# Nanobody substitutions against the Kremen protein 1 WSC domain

Target, the WSC domain of human Kremen protein 1: MPGNLGCYKDHGNPPPLTGTSKTSNKLTIQTCISFCRSQRFKFAGMESGYACFCGNNPDYWKYGEAASTECNSVCFGDHTQPCGGDGRIILFDTL

Starting nanobody, numbered sequentially along the chain: EVKLVESGGGLVQPGGSLRLSCAASGRVSPFNIYGWYRQTPGKQRDLVAGIDNSQSTNYGDSVKGRFTISRDNTKNTVYLQMNSLKPEDTAVYYCAAITFSPRRRLISTYWGQGTQVTVSS

In silico complex, binder last:
């Protein structure tokens, strides 16, 4: 997918993206990206199918890469899309 | 210290109905999201349905129109009404309860132990 920056480990506190966040039962890749862009953040990250994180910190590699298959929990708003996993954040550029 | 207990599983004939319940106990804030998942041997857990604290729902394509998720916040309980059951619905069904702590930016997911649903003639 365009803008996909990969799957990364997220050990929780602090999360890789430290801006704003939300949970949504209708979360999709597009809705998280749009939310983060509307808040003027450069990056969007999704976890567990329902969590959207936004931030500007480009230092996401510090959290360790994970296999793309670890980010395949489906998005609650579209069960055909990957929205991260348990302790796994899938990152996208919001541009 | 959160405990989820599923109940309501069992053996049922094709076309039948079951109602699953998942009661949460322990020291909890209201959960942001409940989910029902199911798993067959050798496969990953699949999301069946989800419901948030605003009563918005989502369903997998194979269960839309047949299954209904609901929640009773006064009892900290989530339900899955399963109608028109098919052999393909045979699985262990798990409930999940999810909290999000915005201040700590922390997601916590709690799982039940599962309840067996078997749809067979």
């Amino acid at each position: 997918m365009p803008g996909n920056l990969g799957c990364y480990k997220d050990h929780g506190n602090p999360p890789p993206l430290t801006g704003t966040s939300k949970t949504s039962n209708k979360l999709t890749i597009q809705t998280c990206i749009s939310f983060c862009r509307s808040q003027r953040f450069k990056f969007a990250g999704m976890e567990s199918g329902y969590a959207c994180f936004c931030g500007n910190n480009p230092d996401y590699w510090k959290y360790g890469e994970a296999a793309s298959t670890e980010c395949n929990s489906v998005c609650f708003g579209d069960h055909t899309q990957p929205c991260g996993g348990d302790g796994r954040i899938i990152l996208f550029d919001t541009l | 210290e959160v405990k989820l207990v599923e109940s309501g599983g069992g053996l049922v004939q094709p076309g039948g109905s079951l109602r699953l319940s998942c009661a949460a106990s322990g020291r909890v804030s209201p959960f942001n999201i409940y989910g029902w998942y199911r798993q067959t041997p050798g496969k990953q857990r699949d999301l069946v349905a989800g419901i948030d604290n605003s009563q918005s729902t989502n369903y997998g394509d194979s269960v839309k129109g047949r299954f209904t998720i609901s929640r009773d916040n006064t009892k900290n309980t989530v339900y899955l009404q399963m109608n028109s059951l098919k052999p393909e619905d045979t699985a262990v069904y798990y409930c999940a309860a999810i909290t999000f702590s915005p201040r700590r930016r922390l997601i916590s997911t709690y799982w039940g132990q599962g309840t067996q649903v078997t749809v067979s003639s």

All structures and effects came from comparing computed predictions of the interface, and none was measured.

## CDR3 and the target's aromatic patch

The first mutant combined L106→R and I107→P in CDR3. L106 had no stable contact with the target, while I107 lay against target residues E47, Y50, A51 and F53. With this pair, predicted binding got slightly better.

R106 rested on target G12, and P107 kept the contacts with Y50, A51 and F53 but not E47. Binder N58 also gained a hydrogen bond to the backbone of target N25. Proline may have stiffened the loop while arginine extended its reach, but their contributions could not be separated. The mutant became the baseline, the design on which further substitutions were made.

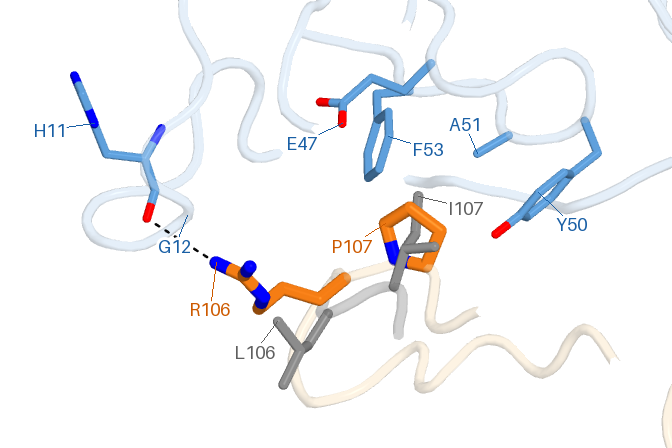
L106→R and I107→P beside target H11, G12, E47, Y50, A51 and F53, with old side chains gray, new ones orange and target residues blue. These views use one predicted model apiece and draw its polar contacts as dashes; the text goes by what most predictions agree on, which may be fewer bonds.

## CDR2 and CDR1 near target H79, N25 and T23

Y59→K replaced a CDR2 tyrosine that only grazed target H79. Edited this way, the binder was expected to bind about as strongly as the baseline.

K59 was just as marginal at H79, and binder R105 exchanged its packing against target T18 for a hydrogen bond to that residue's backbone. Neither side chain at position 59 seemed to contribute much, and Y59 stayed.

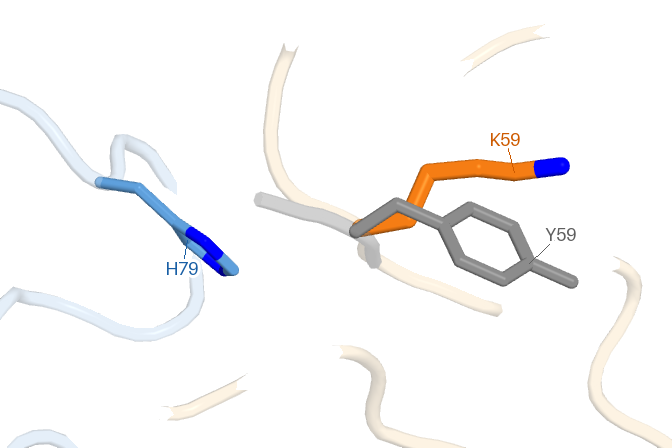
Y59→K beside target H79.

S56→K changed a CDR2 serine whose backbone formed a hydrogen bond with target N25. This variant showed greatly reduced binding in the prediction.

The mutant could not be placed reliably on the target, so its contacts offered no explanation. A long, charged side chain may have been hard to fit where the loop approached N25 so closely. S56 was retained.

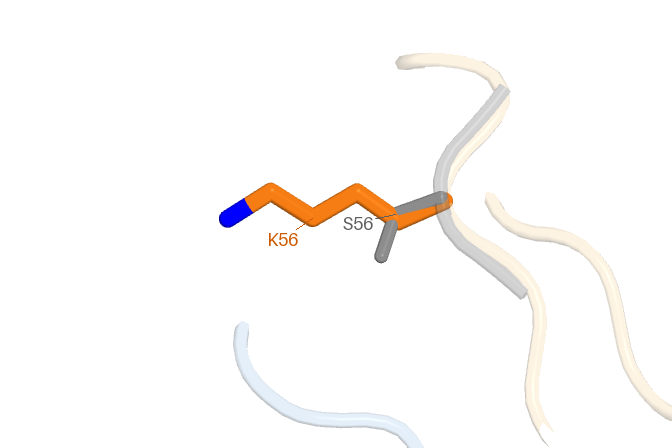
S56→K, with the baseline overlaid on the mutant's pose.

N32→G removed a CDR1 side chain at a position that hydrogen-bonded to target T23. The variant's modelled grip was about as tight as before.

G32 made no lasting contact. Elsewhere, the backbone of binder Y59 gained a hydrogen bond to target H79, and binder R105 again traded packing on target T18 for a bond to its backbone. The bond to T23 was apparently dispensable or compensated for, and the baseline did not change.

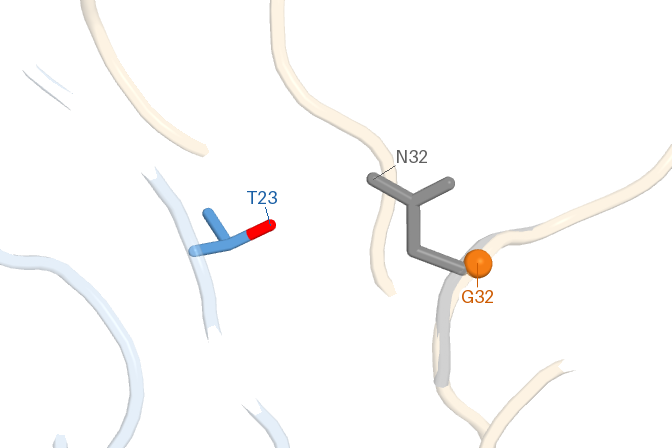
N32→G beside target T23.

## Around target Y50, D86, T23 and F76

T109→N altered a CDR3 residue that hydrogen-bonded to target Y50. When it came to this substitution, predicted binding got better.

N109 kept the bond to Y50. Nearby, binder R106 gained a salt bridge with target D86, while binder R105 stopped packing against target T18. The benefit may therefore have been indirect, with asparagine letting the loop present an arginine to an acidic side chain. N109 joined the baseline.

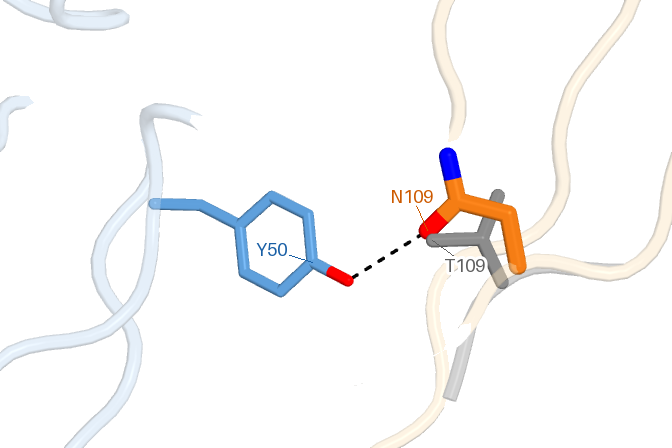
T109→N beside target Y50.

N32→D put a negative charge on a CDR1 residue that, in this baseline, only brushed target T23. With this substitution, the binder was predicted to hold the target about as strongly as before.

D32 remained at the fringe of T23. Binder R105 gained a hydrogen bond to the backbone of target T18, and binder R106 came against target D10, without evident benefit. Together with the glycine result, this suggested a tolerant position. The baseline kept N32.

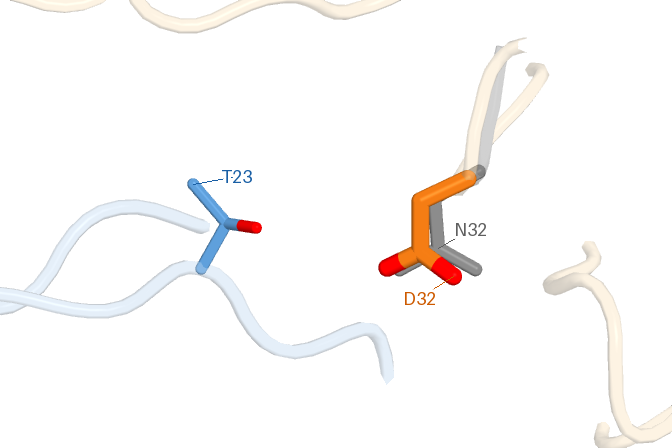
N32→D beside target T23.

The next mutant combined N32→D, N58→T, S101→D and N109→R. Binder N32 skimmed target T23, S101 had no consistent partner, and N109 hydrogen-bonded to target Y50. Binder N58 hydrogen-bonded to target N25 and H79 and leaned on F76. The variant showed improved binding in the prediction.

D32 and D101 stayed peripheral. T58 gave up N25, kept the contacts with H79 and F76, and added a hydrogen bond to the F76 backbone. R109 lay against Y50 and took over the salt bridge with target D86 from binder R106, which now paired with target D10 and E47 and rested on F53. Binder F100 lost its contact with F53, and binder G60 lost its backbone bond to H79.

Spreading the arginines across the target's acidic residues was a plausible source of the gain. However, only N32→D had been tried alone, with little effect, so no single substitution could be credited. All four entered the baseline.

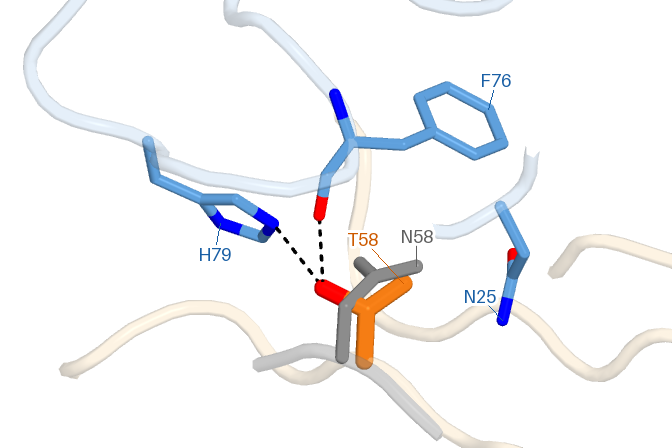
N58→T beside target N25, F76 and H79.

R109→Y exchanged the arginine that touched target Y50 and paired with D86 for an aromatic residue. This variant's computed grip was far looser than before.

No dependable binding arrangement emerged. Tyrosine could not supply the salt bridge, and its rigid ring may also have fitted poorly, since uncharged threonine and asparagine had both been accommodated in earlier designs. R109 stayed.

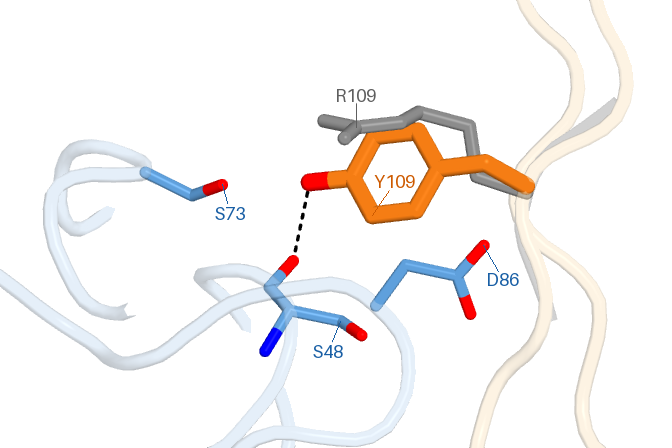
R109→Y with target S48, S73 and D86, the baseline overlaid on the mutant's pose.

## CDR2 at target N25 and CDR3 at the acidic residues

G50→N, T57→V, R105→V and R106→V came together. Binder G50 and T57 lightly touched target N25, and binder R105 grazed target S21. Binder R106 formed salt bridges with target D10 and E47 and lay on F53. For this combination, predicted binding got much worse.

The modelled complex was too uncertain to assign contacts. Valine at 106 could not maintain the salt bridges, and a side chain at 50 might have crowded the interface, but the cause was not isolated. None of the substitutions was kept.

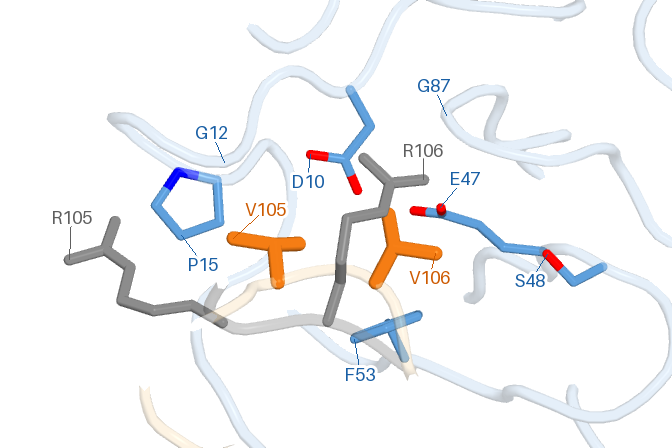
R105→V and R106→V with target D10, G12, P15, E47, S48, F53 and G87, the baseline overlaid on the mutant's pose.

Another mutant carried D32→N, G50→Y, R106→G and S108→D. Binder D32, G50 and S108 made only glancing contact with target T23, N25 and Y50, respectively, whereas R106 engaged target D10, E47 and F53. Changed in this way, the binder was expected to bind far less strongly.

Its position on the target was again unresolved. Removing an arginine and adding an aspartate probably made CDR3 a poorer match for the acidic surface, although the bulk of tyrosine at 50 could also have mattered. The baseline stood.

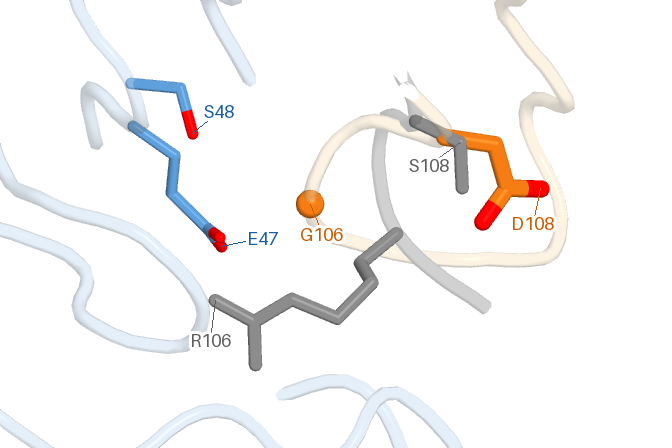
R106→G and S108→D with target E47 and S48, the baseline overlaid on the mutant's pose.

T57→A shortened a CDR2 residue at the edge of target N25. The variant showed slightly improved binding in the prediction.

A57 itself still hardly reached N25, but the backbones of binder G50 and I51 now hydrogen-bonded to it, and binder I33 settled against target T23. Binder T58 lost its packing against target F76 and its bond to H79. The smaller side chain may have let CDR2 sit more closely around N25. A57 was carried into the baseline.

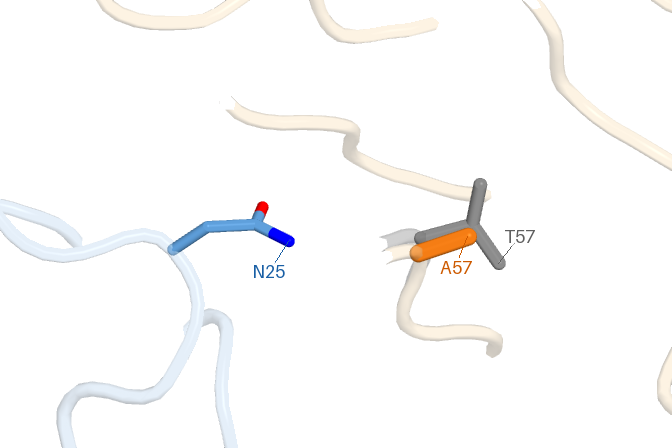
T57→A beside target N25.

G50→L, I51→H, T58→L and R109→V were then combined. Binder G50 and I51 bonded to target N25 through their backbones, T58 bonded to the backbone of target F76, and R109 engaged target Y50 and D86. The variant's predicted hold was much looser than the baseline's.

No trustworthy placement was found. Leucines may have crowded the CDR2 contact, and valine could not pair with D86, but the loss could not be traced to any one change. The set was dropped.

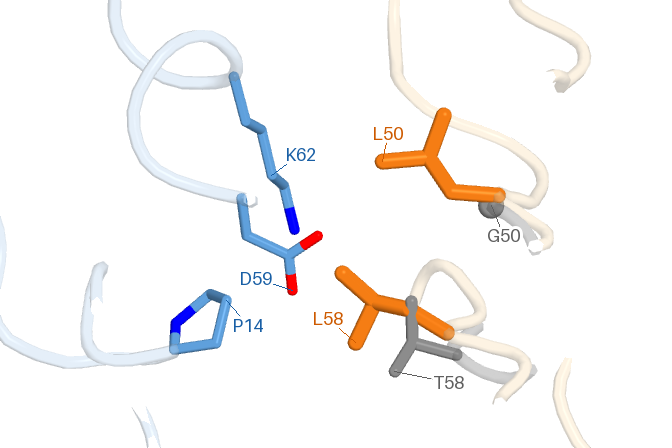
G50→L and T58→L with target P14, D59 and K62, the baseline overlaid on the mutant's pose.

R106→T replaced the CDR3 arginine that bridged target D10 and E47 and rested on F53. With this single change, modelled binding got worse.

T106 formed neither salt bridge and scarcely reached F53. Binder R105 gained hydrogen bonds to the backbone of target T18 and, through its own backbone, to target S21, but these did not make up the difference. The position appeared to need arginine's length and charge, and R106 was retained.

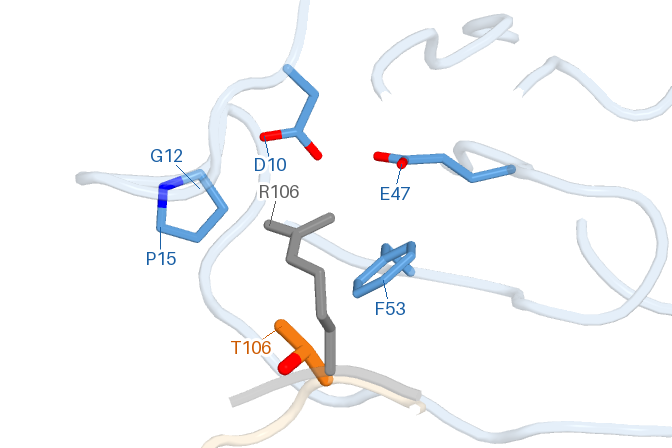
R106→T beside target D10, G12, P15, E47 and F53.

R109→E reversed the charge of the residue that lay on target Y50 and paired with D86. So edited, the binder was predicted to bind less strongly.

E109 still packed against Y50 and also hydrogen-bonded to it, but the salt bridge was gone. Binder G50 lost its backbone bond to target N25, and binder I98 lost contact with target F76. A carboxylate near D86 was probably unfavorable, though charge could not be the whole story, because neutral tyrosine had fared worse. The baseline kept R109.

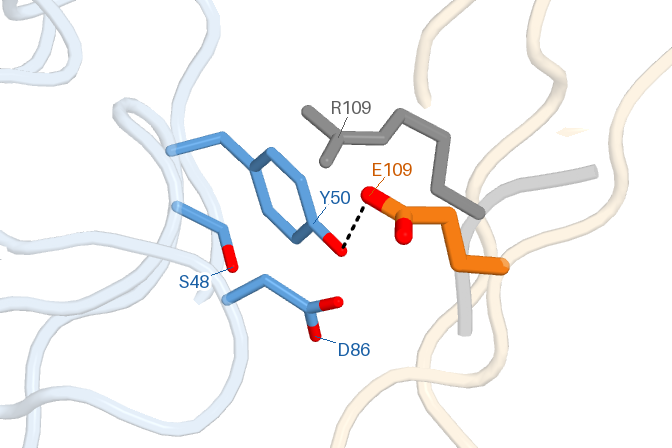
R109→E beside target S48, Y50 and D86.

## The whole interface

The best design carried N32→D, T57→A, N58→T, S101→D, L106→R, I107→P and T109→R. It was predicted to bind far better than the starting nanobody, and its interface was modelled with confidence.

Its sequence: EVKLVESGGGLVQPGGSLRLSCAASGRVSPFDIYGWYRQTPGKQRDLVAGIDNSQSATYGDSVKGRFTISRDNTKNTVYLQMNSLKPEDTAVYYCAAITFDPRRRRPSRYWGQGTQVTVSS

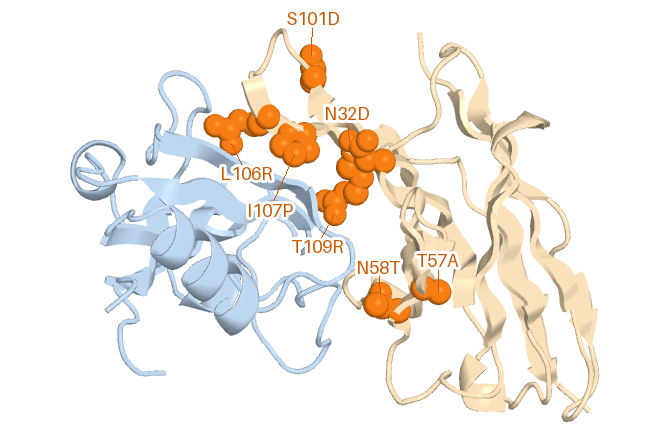
The final complex, with the target pale blue, the binder pale orange and side chains that differ from the start as orange spheres.

The predictions favored long, positively charged side chains at binder positions 106 and 109, each meeting acidic and aromatic partners. R106 engaged target D10, E47 and F53, while R109 engaged target D86 and Y50. Nonpolar residues supplied further packing, with binder P107 and I98 at target Y50, and binder I33, L47 and I98 joining Y37 around target F76. Of those supporting positions, only 107 was varied.

Near target N25, the predictions favored small CDR2 residues (G50, S56 and A57), with hydrogen bonds made by the backbones of binder G50, I51 and S56. Binder S56 also bonded to target K26, and binder T58 to the backbone of target F76. Binder positions 32 and 59 tolerated the substitutions tried alone. The predictions argued against lysine at 56, threonine at 106, and tyrosine or glutamate at 109. Enlarging G50 also looked risky, although it was only tried alongside the loss of a key arginine.